Client: A phenylalanine stands out on this target, a thymidine kinase from Bacillaceae: it sits on a helix, with the first helix of my 63-residue minibinder lying against it.

The target sequence is: MKGQTIVRQGSIEVICGSMFAGKTEALIQRIRAIREANEDIQVFKPSIDHRYSQTRVVSHNGDAEDSHVMMSSEALLEAVNEDILWVAVDEVQFFDEAIVDNMLRVADRGHHVIAAGLDLDFKGEPFPHVSRLLSMSDRVTKLQGVCAQCGKKASRTQRLVDGKPARATDPLIVVGGEEAYESRCRVCHIVAT

The starting binder is: QQEFEREFDEMFKMIMAPFFKQVGEKNGSGIMASLNEEEMKEFDELFKEFEELKERRKEKRQQ

Backbone model:
Amino acid sequence: MKGQTIVRQGSIEVICGSMFAGKTEALIQRIRAIREANEDIQVFKPSIDHRYSQTRVVSHNGDAEDSHVMMSSEALLEAVNEDILWVAVDEVQFFDEAIVDNMLRVADRGHHVIAAGLDLDFKGEPFPHVSRLLSMSDRVTKLQGVCAQCGKKASRTQRLVDGKPARATDPLIVVGGEEAYESRCRVCHIVAT
Amino acid sequence: QQEFEREFDEMFKMIMAPFFKQVGEKNGSGIMASLNEEEMKEFDELFKEFEELKERRKEKRQQ
């Protein structure tokens, strides 16, 4: 009976931030550190579109690690190997509504889950899956980029259409427009009306 | 070349994440496999516009 006192409790940690904040780079650094410590890790990401789906998580600086592409959070739950302690999930904001509950189930099985995802859209409004996950996780790392306007720490993604701040009501792509994105702090971030 | 592709991969995610957020708010689901016929048509139109944006940017970089 006493020989089971060291049953590992699972955990959930979240790495979040805006575009260009370094989320995937931070996730890859964690993956590599775990493997260098001779521990195994499964890496998952969602299927977004077969034309842009890659089997690797790739950071802005070109670092990459292999991953399993999942069509649903239920598929992710089923694919977790009980013998592998660590589970990484990139691009969490793209999964279905059940992602948070299914990640909790993975953690309840004794796994350590590291999730990475976008926290806010270009309007500064939360992605709901990431928002809920932040509340329910054991550890949160909210990454900051560098504001393109003032150089201070940035927590927002600025959308520009033809060089001007996008309106909240603009379509997701303005037909024929020039779309650009950059990091901005809360003060410099603009959503036009 | 590889930096151009990575930039557009990040832009794709920033454009498509709000699309799936909007779909999820309407029907409680936000993954590609659960898009209905109308939503898939909207996605395909958005994807076409994204590819046209990428092509315009590629041509400017090669001048």
């Amino acid at each position: 009976m006493k020989g089971q006192t060291i049953v590992r409790q699972g955990s959930i940690e979240v790495i979040c931030g805006s575009m260009f904040a370094g989320k995937t780079e931070a996730l890859i650094q964690r993956i590599r550190a775990i493997r260098e410590a001779n521990e195994d890790i499964q890496v998952f990401k969602p299927s977004i579109d077969h034309r842009y789906s890659q089997t690797r998580v790739v950071s802005h600086n070109g670092d990459a690690e292999d991953s399993h592409v999942m069509m649903s959070s239920e598929a992710l739950l089923e694919a977790v190997n009980e013998d592998i302690l660590w589970v990484a999930v990139d691009e969490v904001q793209f999964f279905d509504e059940a992602i948070v509950d299914n990640m909790l189930r993975v953690a309840d099985r004794g796994h350590h889950v590291i999730a990475a995802g976008l926290d806010l859209d270009f309007k500064g409004e939360p992605f709901p899956h990431v928002s809920r996950l932040l509340s329910m996780s054991d550890r949160v790392t909210k990454l900051q980029g560098v504001c393109a306007q003032c150089g201070k720490k940035a927590s927002r993604t600025q959308r520009l259409v033809d060089g001007k701040p996008a309106r909240a009501t603009d379509p997701l792509i303005v037909v024929g427009g020039e779309e650009a994105y950059e990091s901005r702090c809360r003060v410099c971030h603009i959503v036009a009306t | 070349q590889q930096e151009f592709e990575r930039e557009f991969d990040e832009m794709f995610k920033m454009i498509m994440a709000p699309f799936f957020k909007q779909v999820g708010e309407k029907n409680g689901s936000g993954i590609m496999a659960s898009l209905n016929e109308e939503e898939m048509k909207e996605f395909d139109e958005l994807f076409k516009e994204f590819e046209e944006l990428k092509e315009r940017r590629k041509e400017k970089r090669q001048q």

Consultant: That is the target's Phe94. The binder's first helix also reaches target Met19, Leu118 and Phe127, while its second spans target Asp49 to Tyr52 and Leu172 to Glu179. All structures and outcomes here come from computation, not experiment. Each round's replacements are made in the binder and compared with the current lead, initially your starting design.

Client: Would Asp44 to Glu with Phe47 to Val strengthen the binder's grip?

Consultant: No, predicted binding stays roughly where it was, so the starting design remains the lead. On the second helix, Glu44 keeps the salt bridge to target Arg51 but approaches the like-charged target Asp49. Val47 still meets Arg51 but loses the phenylalanine's contact with target Tyr52.

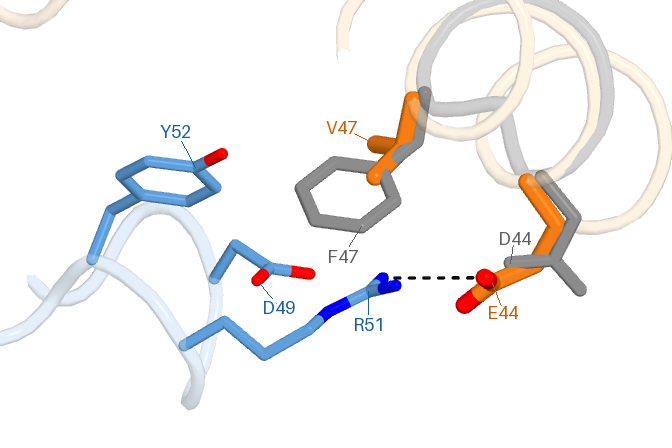
Asp44 to Glu and Phe47 to Val near target Asp49, Arg51 and Tyr52, with old side chains gray, new ones orange and target residues blue. These views use one predicted model apiece and draw its polar contacts as dashes; the text goes by what most predictions agree on, which may be fewer bonds.

Client: I'm worried Met14 to Tyr with Pro18 to Phe might wreck binding. Should I be?

Consultant: Yes, binding is predicted to worsen greatly. On the first helix, Met14 lies against target Met19, Leu118, Thr157 and Tyr181, and Pro18 against target Phe127 and Leu172. The variant has no reliable placement, so its contacts are unknown. The two rings may simply be too bulky.

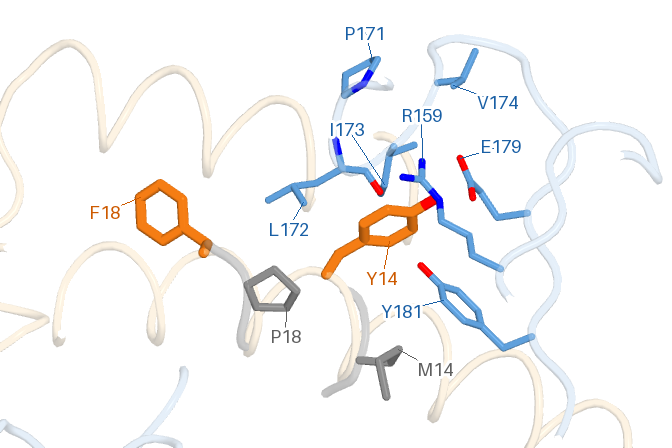
Met14 to Tyr and Pro18 to Phe, overlaid on the earlier design's pose near target Leu172, Ile173 and Tyr181.

Client: Does Lys54 to Tyr with Arg57 to Gln reduce the hold?

Consultant: No, the predicted hold becomes firmer, and this becomes the current lead. On the second helix, Tyr54 touches target Arg56, whereas the lysine had no consistent partner. Gln57 trades a salt bridge with target Glu178 for plain contact and keeps the hydrogen bond to target Glu179's backbone. That salt bridge seems dispensable, though neither replacement can claim the gain alone.

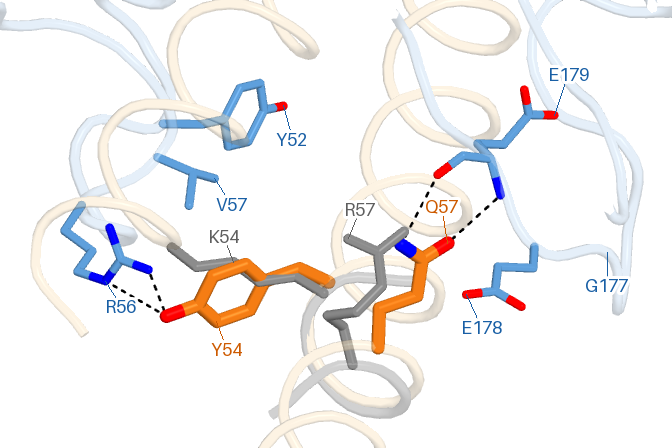
Lys54 to Tyr and Arg57 to Gln with target Arg56, Glu178 and Glu179.

Client: How would you describe the impact of Met14 to Gln with Leu53 to Val?

Consultant: Strongly negative, by prediction. Gln14 loses target Leu118, Asp121 and Phe122, while Val53 keeps the leucine's contact with target Glu179. I suspect a polar amide is a poor substitute for methionine in such oily surroundings.

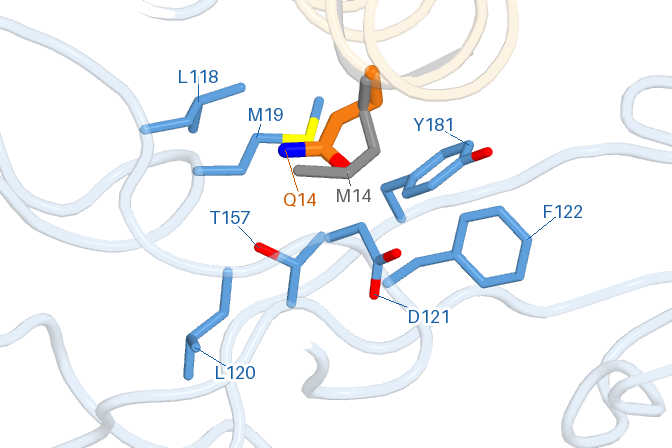
Met14 to Gln among target Met19, Leu118, Asp121 and Phe122.

Client: Would Glu5 to Asp, Ile15 to Met and Glu51 to Gln tighten binding?

Consultant: No, the modelled grip weakens. Binder positions 5 and 51 have little contact either way. Met15 keeps target Ile173 and Tyr181 and adds Glu179, but binder Met16 loses target Phe94 and binder Leu46 loses Ile173. Replacing a branched side chain may unsettle the nearby packing.

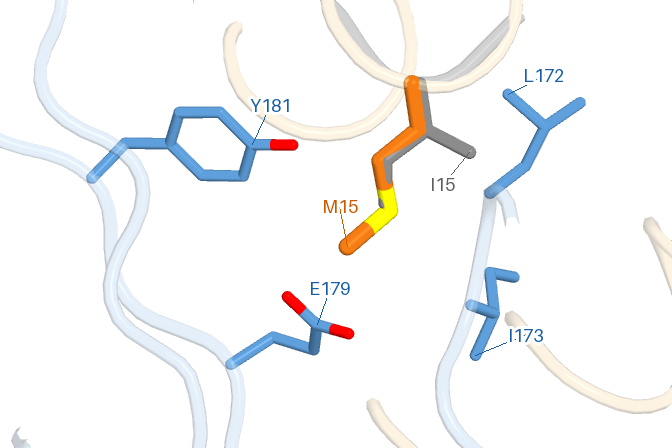
Ile15 to Met beside target Ile173, Glu179 and Tyr181.

Client: Should I worry about Ile31 to Met, Glu49 to Gln and Leu53 to Phe?

Consultant: No, they are predicted to leave binding about the same, and the lead stands. In the binder's loop, Met31 extends beyond target Asp96 to Pro46, Met71, Ser72 and Phe95. Gln49 adds target Val175 and Phe53 adds target Glu178, while binder Gln57 swaps its backbone partner for a hydrogen bond to Glu178. More contact need not mean a better design.

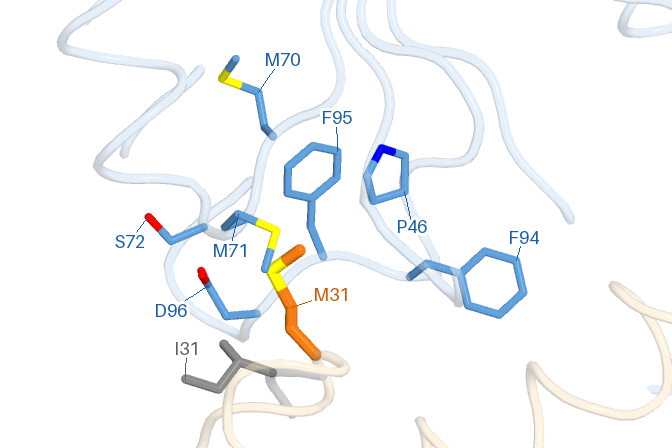
Ile31 to Met with target Pro46, Met71, Phe95 and Asp96.

Client: Do Ile31 to Ser, Phe43 to Tyr and Glu49 to Gln loosen the hold?

Consultant: No, the computed hold is firmer, and all three enter the current lead. The small, polar Ser31 still meets target Asp96. On the second helix, Tyr43 keeps the ring against target Asp49 and adds a hydrogen bond, as a hydroxyl readily does with a carboxylate. Gln49 again reaches target Val175 as well as Ile173. The credit belongs to the set.

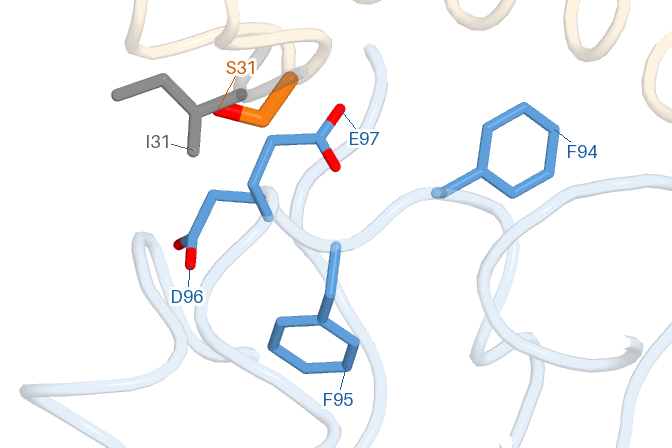
Ile31 to Ser near target Phe95, Asp96 and Glu97.

Client: What is the impact of Pro18 to Thr, Gln22 to Glu and Gly24 to Tyr?

Consultant: Positive, the predictions say, making this the current lead. Thr18 keeps target Leu172 and exchanges Phe127 for Phe122, while binder Met14 picks up Phe127. Glu22 only grazes Leu172. Tyr24 lays a ring against target Glu97, Pro128 and His129, where glycine had no lasting contact. That added surface may help, as may removing proline from a helix.

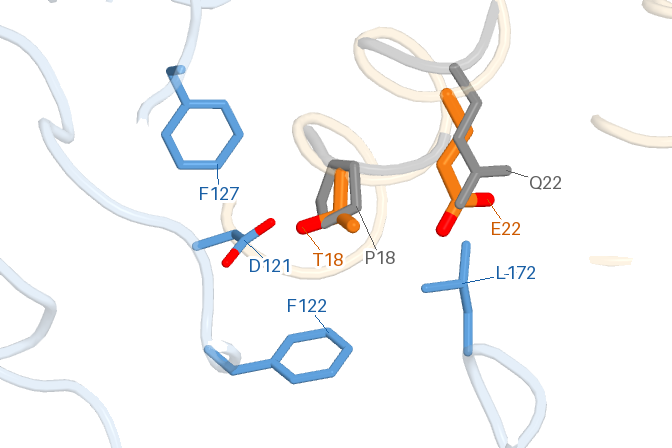
Pro18 to Thr and Gln22 to Glu near target Phe122, Phe127 and Leu172.

Client: Would Ala17 to Trp with Leu46 to Phe strengthen the grip?

Consultant: No, the predicted grip is far weaker. Ala17 sits against target Phe94 and Phe127, and tryptophan also reaches Gln93 and Leu118 through Asp121. Yet binder Met14 loses Phe127 and binder Phe20 loses Phe94, which suggests crowding. Phe46 also gives up the leucine's contact with target Leu172.

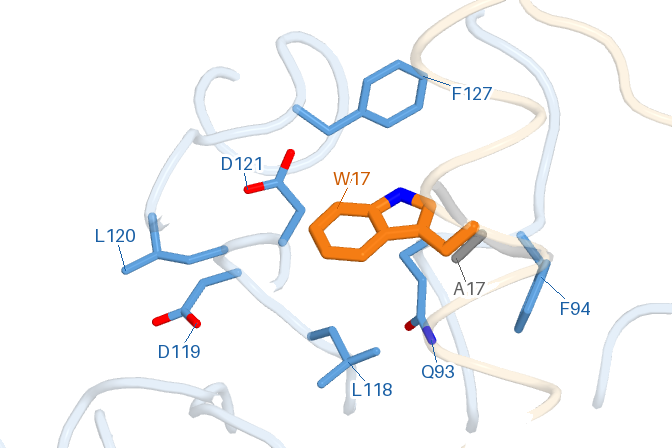
Ala17 to Trp among target Gln93, Phe94, Leu118 and Phe127.

Client: Could Lys21 to Leu with Tyr43 to Phe wreck binding?

Consultant: No, modelled binding hardly moves, and the lead stays. Leu21 gives up a salt bridge to target Asp121 and hydrogen bonds to the backbone of target Glu125 and Pro126, but still rests on Phe127 and Pro128. Phe43 loses the hydrogen bond to target Asp49. These polar links may add little, since they compete with water.

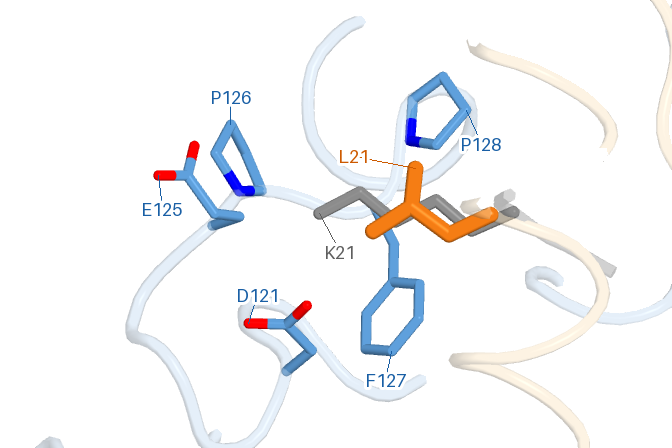
Lys21 to Leu with target Asp121, Glu125, Pro126, Phe127 and Pro128.

Client: Do Phe19 to Tyr, Leu46 to Asp and Phe50 to Gln reduce the hold?

Consultant: Yes, the predicted hold is greatly reduced. Tyr19 keeps target Leu172 and Gln50 keeps target Ile173, but Asp46 hardly reaches a pair that leucine covered. All three make the binder more polar against these hydrophobic residues, which probably costs hydration without a compensating bond.

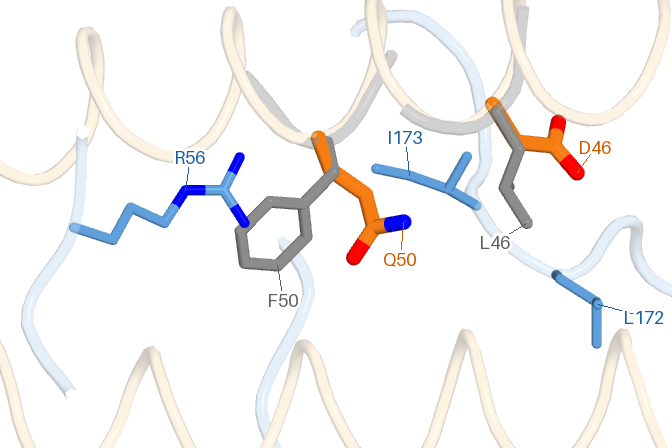
Leu46 to Asp and Phe50 to Gln facing target Leu172 and Ile173.

Client: How would you describe Glu22 to Leu, Asp44 to Glu and Arg56 to Tyr?

Consultant: Their predicted impact is negligible, so none is kept. Leu22 makes fuller contact with target Leu172, and Glu44 preserves the salt bridge to target Arg51. Tyr56 loses the arginine's contact with target Gly176 and its hydrogen bond to Gly177's backbone. Small gains and losses may cancel.

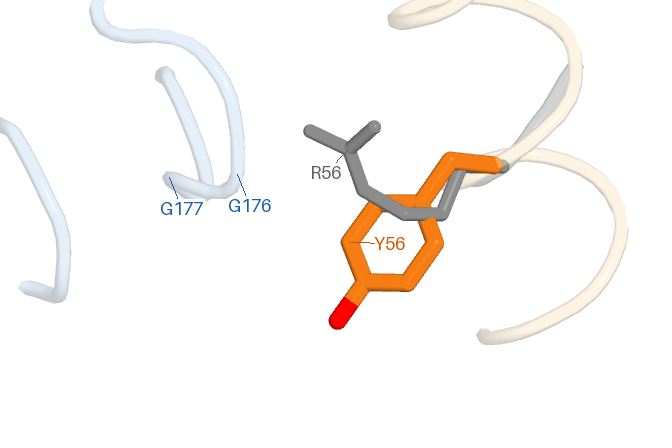
Arg56 to Tyr beside target Gly176 and Gly177.

Client: Would Met14 to Leu, Glu22 to Phe and Leu46 to Met improve the grip?

Consultant: No, the computed grip weakens. Leu14 keeps target Met19 and Phe127 and gains Tyr181, but loses Leu118, Asp121, Phe122 and Thr157. Phe22 finds no stable partner, and Met46 only brushes target Ile173. Positions 14 and 46 both stay hydrophobic, so shape seems to matter too.

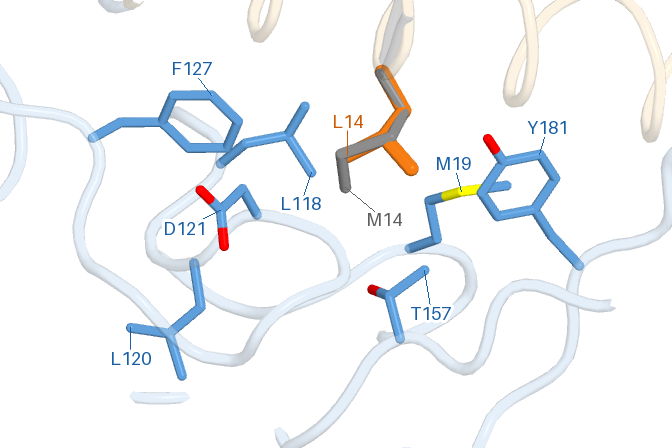
Met14 to Leu among target Met19, Leu118, Phe127 and Tyr181.

Client: Should Met14 to Pro, Ser29 to Tyr and Tyr43 to Asn worry me?

Consultant: Yes, binding is predicted to be much worse, and the binder shifts position. Pro14 retains only target Met19 and Leu118, and proline may also distort the helix. Tyr29, in the loop, loses a faint touch on target Glu97, and Asn43 lets go of target Asp49.

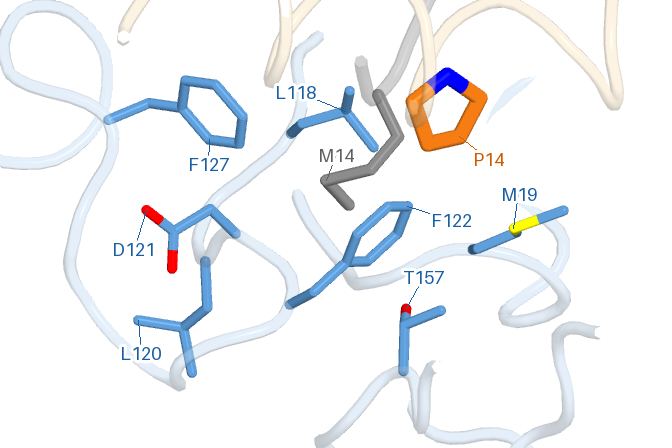
Met14 to Pro near target Met19, Leu118, Phe122 and Phe127.

Client: Does Thr18 to Pro with Tyr54 to Lys lessen the hold?

Consultant: Yes, the modelled hold is reduced. Both restore starting residues. Pro18 returns from target Phe122 to Phe127, while binder Phe19 loses target Leu172 and binder Tyr43 loses its hydrogen bond. Neither residue at 54 has a consistent contact here, so I suspect position 18, though it is not tested alone.

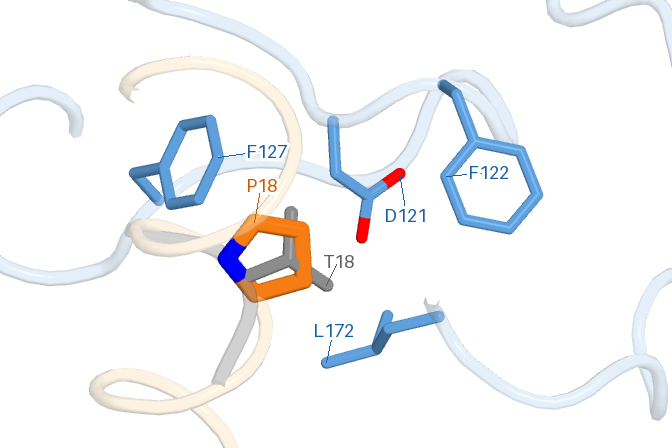
Thr18 to Pro with target Phe122, Phe127 and Leu172.

Client: What impact do Asp9 to Trp and Gly28 to His have?

Consultant: Negligible, by prediction, so the lead is unchanged. On the first helix, Asp9 hydrogen-bonds to target Tyr52. Trp9 lies against that residue and Ile48, with a backbone hydrogen bond to Tyr52, so one kind of contact may substitute for another. His28, like the glycine, merely skims target Glu97.

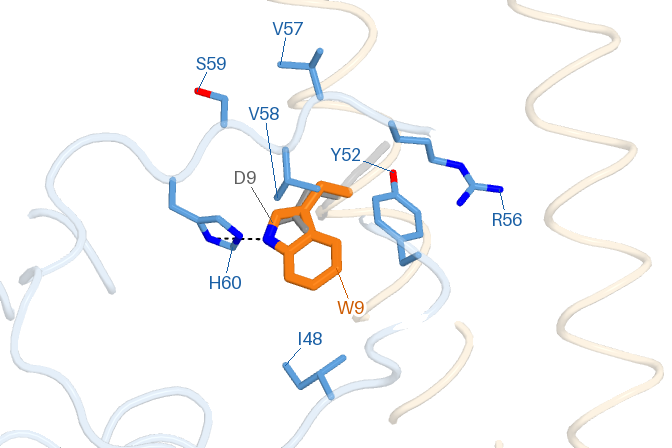
Asp9 to Trp beside target Ile48 and Tyr52.

Client: Would Ser29 to Thr, Tyr43 to Phe and Phe47 to Val strengthen binding?

Consultant: No, predicted binding stays about level, and these are not kept. Thr29 settles against target Glu97, but Phe43 loses target Asp49, and Val47 leaves Asp49 and Arg51, just brushing Tyr52. The contacts do not explain why those losses cost so little.

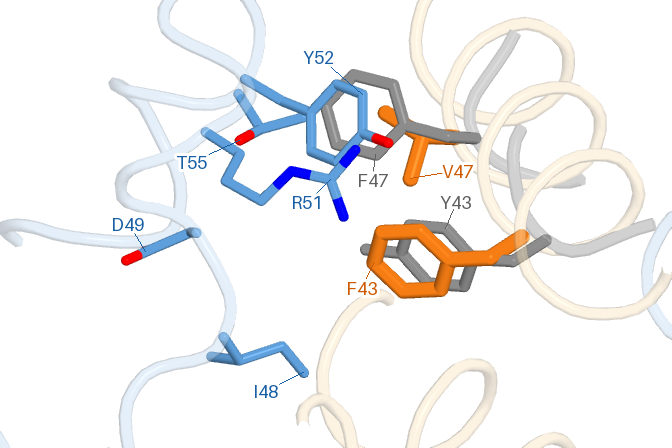
Tyr43 to Phe and Phe47 to Val near target Asp49, Arg51 and Tyr52.

Client: Which design comes out best overall?

Consultant: The lead from round eight, which combines the replacements of rounds three, seven and eight. It is predicted to bind far better than the start, with a confidently modelled interface.

Its sequence is: QQEFEREFDEMFKMIMATFFKEVYEKNGSGSMASLNEEEMKEYDELFKQFEELYERQKEKRQQ

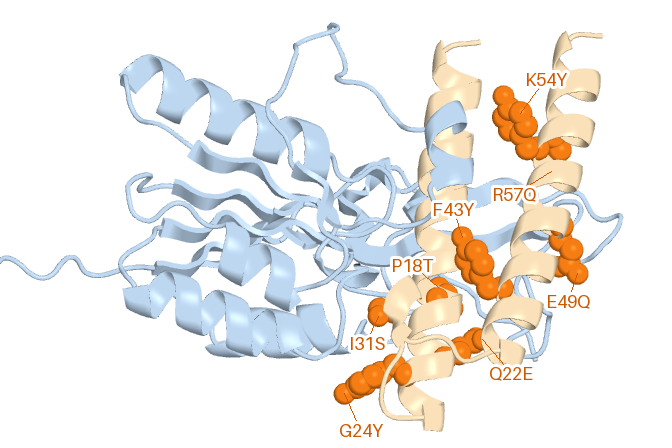
The final complex, with the target pale blue, the binder pale orange and side chains that differ from the start as orange spheres.

Client: So what does this target want from a binder?

Consultant: The predictions favor a closely fitted hydrophobic center, with the caveat that every round changes several residues. They favor flexible Met14 among target Met19, Leu118, Phe122 and Phe127, and small Ala17 against target Phe94 and Phe127. Target Leu172 and Ile173 suit nonpolar partners, here binder Ile15, Phe19, Leu46 and Phe50.

Around that center, the improving sets bring binder Thr18 near target Phe122, Tyr24 onto target Pro128 and His129, Tyr43 to target Asp49, and neutral Gln49 and Gln57 along the target's Ile173 to Glu179 stretch. Binder positions 9, 21, 44, 47 and 56 look more tolerant.

The predictions argue against replacing Met14, adding bulk at 17, putting proline back at 18, or turning polar groups toward target Leu172 and Ile173. They favor a good fit over simply touching more of the target.